# Mutating a nanobody against a Devosiaceae transcriptional regulator

The surface this nanobody covers is a largely nonpolar patch on a transcriptional regulator from Devosiaceae. Two helical stretches form most of it: one presents small alanines among a tyrosine and arginines, and the other presents leucines and valines, with histidine and glutamine nearby.

Target sequence: MTPDFTPPELDQLLHQPTRTRIVAYLAARQEASFSELKRVLQLSDGNLKSHLQKLENAAYLQSHQLGGDGRPQSIYRLSKKGHAALVDYVKQLQVLMPTADLASEQHLSRPLAPKPTN

Starting nanobody: DVQLVESGGGLVQPGGSLRLSCAASGRSTGFDPVGWFRQAPGKAREFVVAILLGVTFKDAVSLEGRFTISRDNAKNTVYLQINSLRPEDTAVYYCASQTFKGDITVPRAEPYEYWGQGTLVTVSS

Residues are numbered sequentially along each chain, without an antibody numbering scheme. At the start, the binder's CDR2 loop lays Leu52, Leu53, Val55 and Phe57 along the first stretch, joined by Val106 of CDR3. Phe31 of CDR1 and Phe100 of CDR3 cover the second, where the backbone of binder Gly102 hydrogen-bonds to target His83. All structures and binding effects here are computed predictions, not experimental findings.

Mutant 1. What S28T, T29S and F57I do to predicted binding is strengthen it. In CDR1, Ser29 gains a hydrogen bond to target Gln94 where threonine had no stable contact, while Thr28 stays peripheral. In CDR2, Ile57 meets target Tyr25, Ala28 and Arg29 just as phenylalanine did, and the binder shifts. The new bond may help, but no mutation is tested alone. All three carry forward.

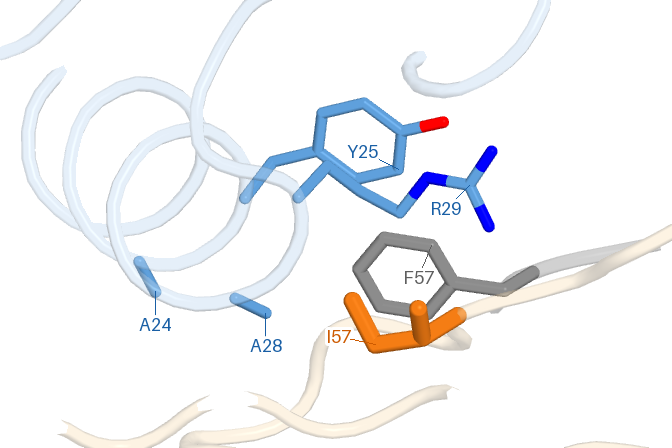
F57I beside target Tyr25, Ala28 and Arg29, with the old side chain gray, the new one orange and target residues blue. In every panel, a dashed line is a polar contact in that particular model; the text follows the consensus of the predictions, so the two can differ.

Mutant 2. For L52N with G54N, the computed effect is strongly unfavorable for binding. In the best design so far, CDR2's Leu52 rests on target Ala24 and Gly54 has no lasting contact. The mutant cannot be placed reliably, so its contacts are unknown. Polar asparagine may be a poor partner for alanine's methyl group. Both mutations are dropped.

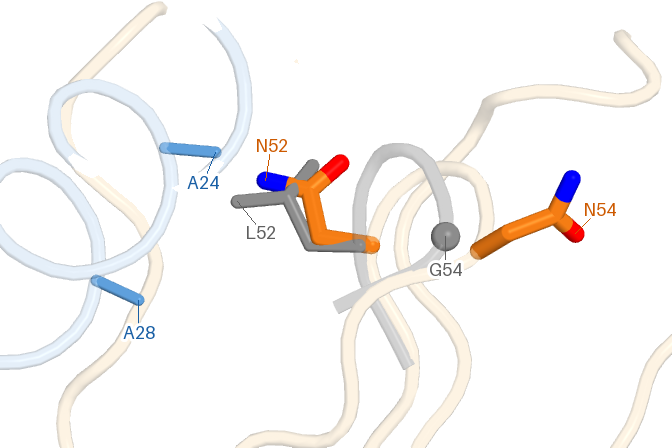
L52N and G54N near target Ala24 and Ala28, with the mutant laid onto the earlier design's pose.

Mutant 3. The prediction for L52F is a probable gain in affinity. Phenylalanine keeps leucine's contact with target Ala24, and its broader ring plausibly fills more of the space over that small side chain. Elsewhere, binder Leu53 picks up target Thr20, while binder Phe31 leaves target Val90. This single mutation earns the credit and joins the best design so far.

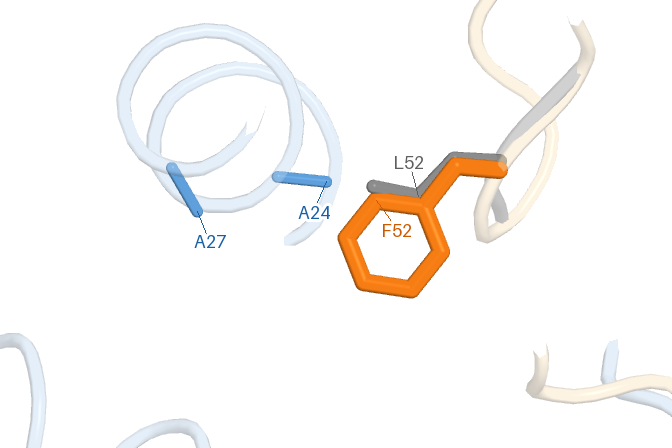
L52F near target Ala24 and Ala27, with the old binder laid onto the new pose.

Mutant 4. The mutant with F31H and T56Q is expected to bind more strongly than the best design so far. Phe31 touched target Leu93, Gln94 and Met97, whereas His31 keeps only Leu93. Position 56 still just grazes target Tyr25 and Val40. Binder Phe52 now reaches target Val90, so better central packing may outweigh the lost CDR1 contacts. Both mutations are kept.

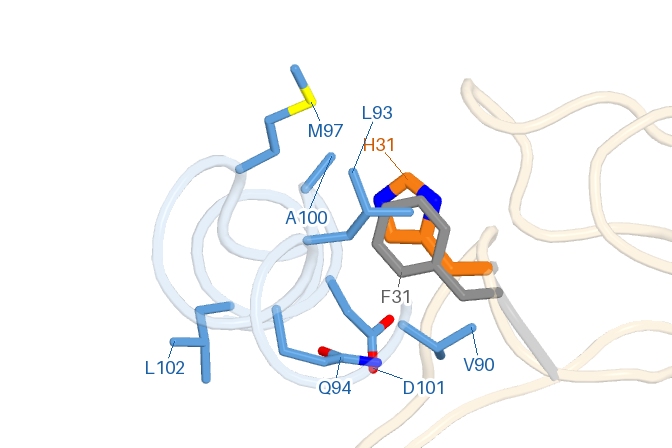
F31H among target Val90, Leu93, Gln94 and Met97.

Mutant 5. What F100I and G102K do to modelled binding is weaken it. In CDR3, Phe100 covered target Leu86, Val87 and Val90; isoleucine holds only Val87. Lys102 trades the backbone bond to target His83 for packing against Ala84 and Val87 and a salt bridge with Asp88. The binder moves, gaining some contacts and losing others. The gains apparently fail to compensate, and neither mutation is kept.

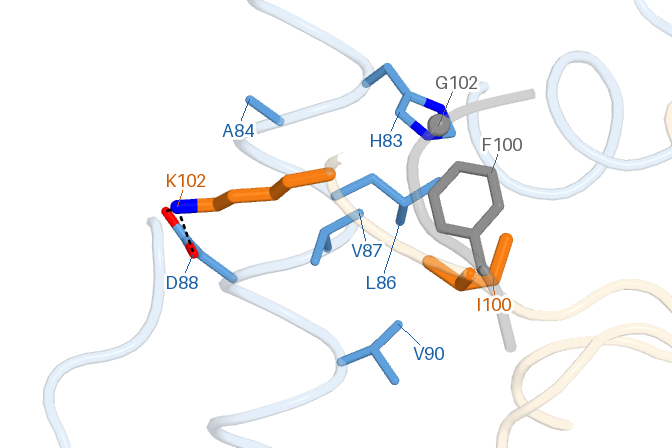
F100I and G102K beside target His83, Leu86, Val87, Asp88 and Val90.

Mutant 6. For G102P with T105P, the predicted effect on binding is very unfavorable. Pro102 leans on target Val87 but lacks glycine's bond to His83. Binder Thr105 both packed against and hydrogen-bonded to target Gln30, which Pro105 hardly reaches. Proline restricts the backbone and has no amide hydrogen, which may suit this loop poorly. The pair is discarded.

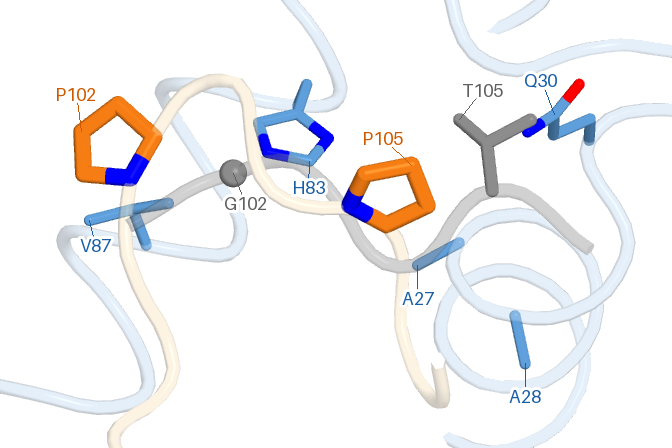
G102P and T105P with target Gln30, His83 and Val87.

Mutant 7. The computed reading of H31I with Q56F is probably a large loss in affinity. The binder shifts, and Ile31 adds target Val90 and Gln94 to the Leu93 contact that histidine made. Phe56, like glutamine, only skims target Tyr25 and Val40. These contacts do not explain the loss, and binder His31 and Gln56 stay.

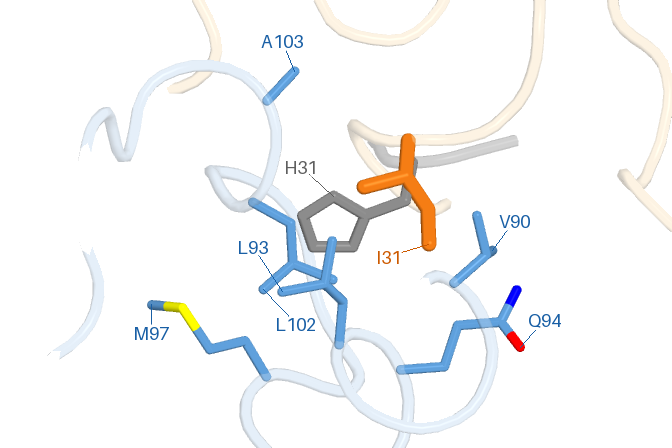
H31I among target Val90, Leu93, Gln94 and Met97.

Mutant 8. The mutant with H31F, F52Y and I57F is expected to bind much more weakly than the best design so far. Two mutations restore starting residues, and the third adds a hydroxyl to the ring lying against target Ala24 and Val90. Burying that hydroxyl could be costly, but no trustworthy binding geometry emerges to support the idea. None is retained.

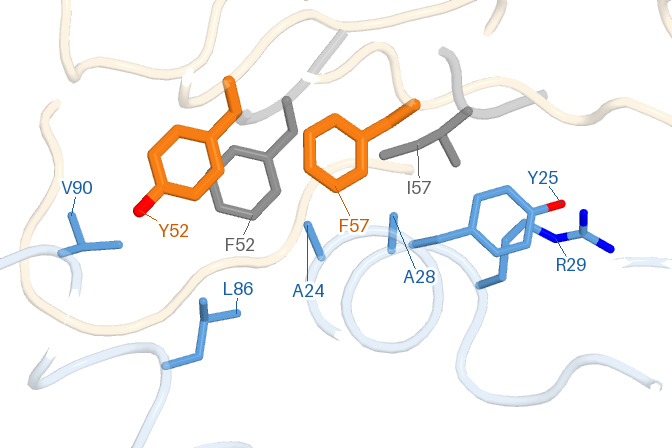
I57F and F52Y with target Ala24, Tyr25, Ala28, Arg29 and Val90.

Mutant 9. S29L and G30N together weaken predicted binding. Leucine has no hydroxyl to sustain Ser29's hydrogen bond to target Gln94 and finds no stable partner, while position 30 remains marginal beside target Thr99. As the binder shifts, its Thr28 gains target Ala100 and its Phe52 loses target Val90. The missing bond is one plausible cause, and both mutations are dropped.

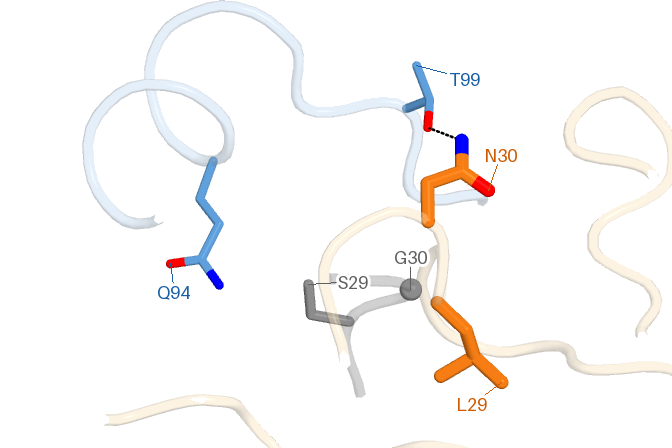
S29L and G30N near target Gln94 and Thr99.

Mutant 10. For F52M with I104V, the modelled effect is sharply unfavorable for binding. Met52 retains target Ala24 but not Val90, and the shorter Val104 in CDR3 only brushes target Ala27 and Ala28, where isoleucine packed. In the altered pose, binder Leu53 swaps target Thr20 for Val90. These alanines seem to need bulky partners, so binder Phe52 and Ile104 remain.

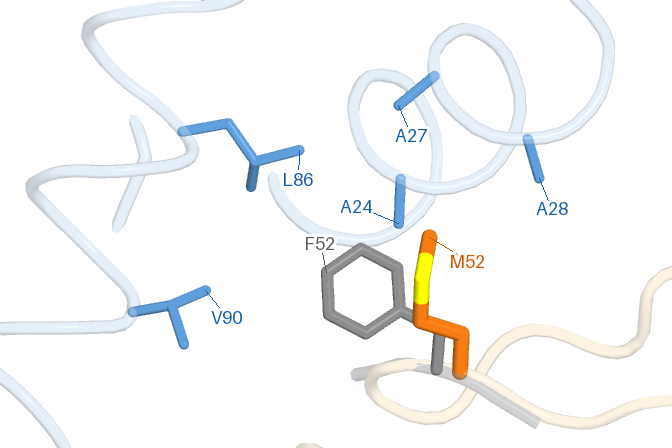
F52M among target Ala24, Ala27, Ala28, Leu86 and Val90.

Mutant 11. The prediction for F100V is a probable loss in affinity. Valine keeps target Val87 and Val90 but gives up Leu86. The binder resettles so that its Phe52 and Ile104 reach that leucine, apparently without making up the difference. As a lone mutation, this suggests that size and shape matter at position 100 beyond hydrophobicity. Phe100 stays.

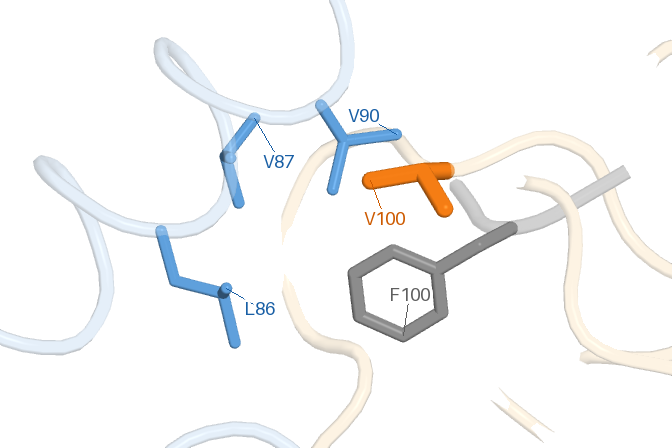
F100V beside target Leu86, Val87 and Val90.

Mutant 12. The mutant with R27V, T28N and F100N is expected to bind far more weakly than the best design so far. Both CDR1 positions remain at the fringe as the pose changes. Asn100 hydrogen-bonds to the backbone of target Val87 and touches Val90, but the ring's packing against Leu86 and Val87 is gone. A polar bond seems a poor substitute, and all three mutations are discarded.

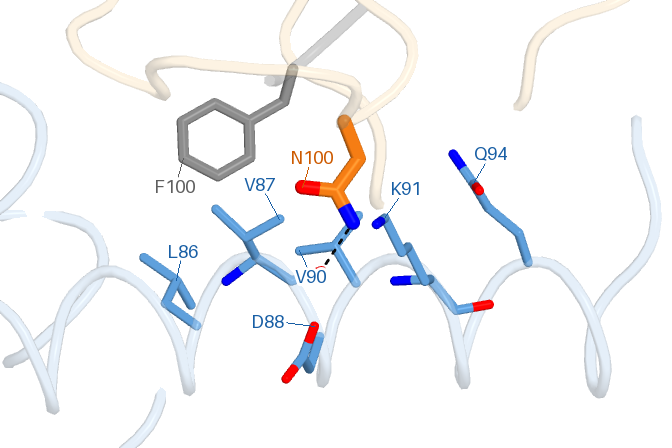
F100N with target Leu86, Val87, Asp88 and Val90.

Mutant 13. What H31L, G102P and E113D do to computed binding is weaken it greatly. Leu31 loses histidine's contact with target Leu93, while position 113 has no steady partner either way. Pro102 keeps the backbone bond to target His83 and adds Val87, yet the binder shifts, its Phe52 leaving target Val90 and its Phe100 leaving target Leu86. Disturbed aromatic packing may be responsible. Nothing carries forward.

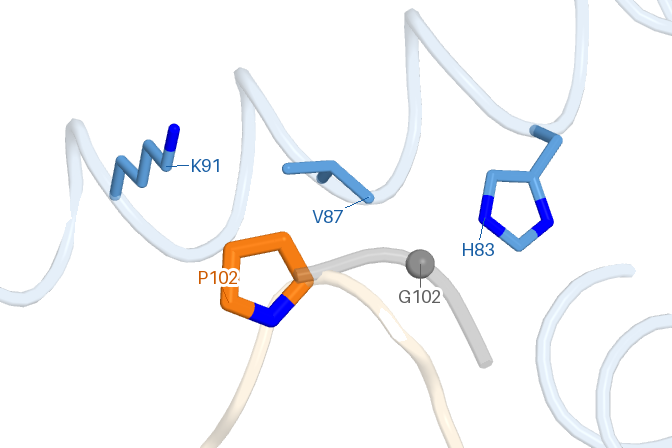
G102P near target His83, Val87 and Lys91.

Mutant 14. For F52S, L53Q and F100I, the predicted effect on binding is heavily unfavorable. The original side chains covered target Thr20, Ala24, Leu86, Val87 and Val90, and the mutant has no dependable placement. Removing both rings while making CDR2 more polar presumably strips away much of the interface's nonpolar core. The best design so far is unchanged.

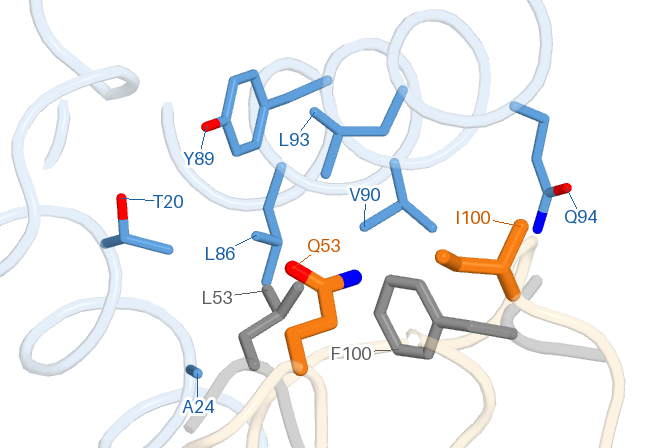
L53Q and F100I near target Thr20, Ala24, Leu86 and Val90, with the mutant laid onto the earlier design's pose.

Mutant 15. The computed reading of G54L, D59E and F100Y is probably a steep loss in affinity. Binder Gly54 and Asp59 only graze target Arg21 and Arg29, respectively, whereas Phe100 sits on nonpolar side chains that could not satisfy a tyrosine hydroxyl. Added bulk at position 54 might also disturb CDR2. The mutant's pose is too uncertain to tell, and it is set aside.

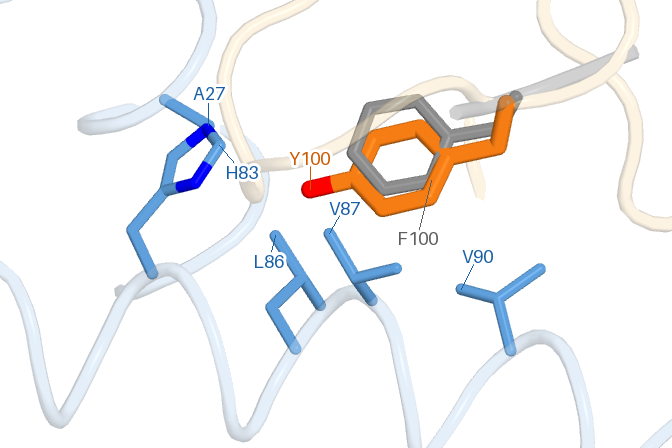
F100Y near target His83, Leu86, Val87 and Val90, with the mutant laid onto the earlier design's pose.

Mutant 16. The mutant with H31F, F100L and T105G is expected to show much weaker binding than the best design so far. In a shifted pose, Phe31 regains target Gln94 and Met97. However, Leu100 holds only target Val90, and Gly105 loses threonine's bond and packing with target Gln30. The CDR3 losses may dominate, and none of the mutations is kept.

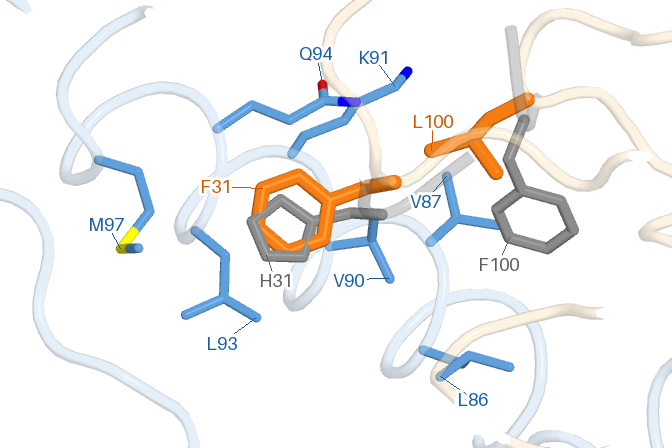
H31F and F100L along target Leu86, Val87, Val90, Leu93, Gln94 and Met97.

Mutant 17. H31K, G54F and K101R together weaken predicted binding severely. Beforehand, His31 rests on target Leu93, while Gly54 and Lys101 lightly touch target Arg21 and Val87, respectively. No reliable complex emerges afterward. A charge beside leucine or a ring in place of flexible glycine could each be harmful, but the cause is unresolved. All three are dropped.

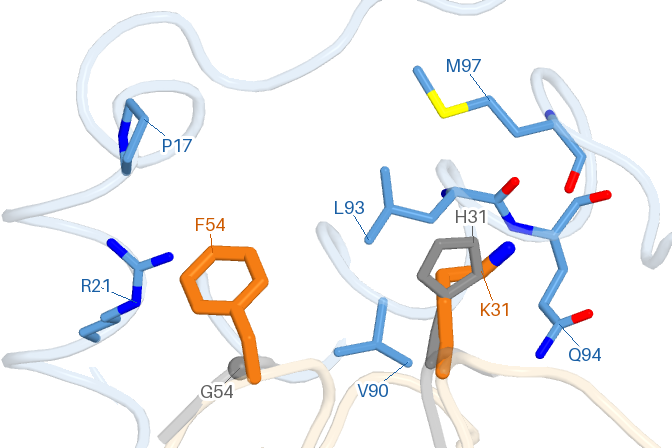
H31K and G54F near target Pro17, Arg21 and Leu93, with the mutant laid onto the earlier design's pose.

Mutant 18. For G102P alone, the computed effect is strongly unfavorable for binding. Proline gains target Val87 and loses the bond to His83, and a shift takes binder Phe52 off target Val90. Mutant 13 fares badly even with that bond intact, so proline's rigidity or bulk may be the common problem. Gly102 stays.

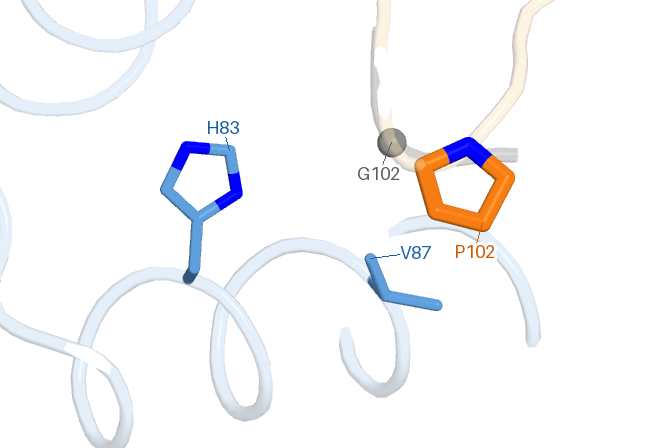
G102P beside target His83 and Val87.

The best design overall is mutant 4, which carries S28T, T29S, F31H, L52F, T56Q and F57I. It is predicted to bind far better than the starting nanobody, and its interface is modelled with confidence.

Final sequence: DVQLVESGGGLVQPGGSLRLSCAASGRTSGHDPVGWFRQAPGKAREFVVAIFLGVQIKDAVSLEGRFTISRDNAKNTVYLQINSLRPEDTAVYYCASQTFKGDITVPRAEPYEYWGQGTLVTVSS

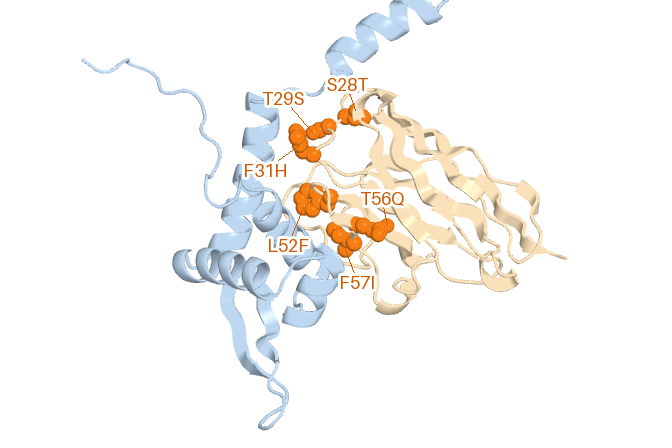
The whole final complex, with the target pale blue, the binder pale orange and side chains that differ from the start as orange spheres.

Against this target, the predictions favor two phenylalanines at the center of the binder's interface: Phe52 spanning target Ala24 and Val90, and Phe100 covering target Leu86, Val87 and Val90. Single mutations support both, as well as glycine over proline at binder position 102, whose backbone bonds to target His83. Around them, the binder's aliphatic Leu53, Val55, Ile57, Ile104 and Val106 cover the target helix from Thr20 to Arg29.

At the edges, the predictions favor small hydroxyl side chains, with binder Ser29 bonding to target Gln94 and binder Thr105 to target Gln30, along with binder His31 against target Leu93. These preferences are less certain because they come from combined mutations. The changes to avoid are smaller or more polar residues at binder positions 52 and 100, proline at 102 and, more tentatively, any replacement of Gly54. New contacts, even a salt bridge, bring no predicted gain in the mutants that give up either central ring.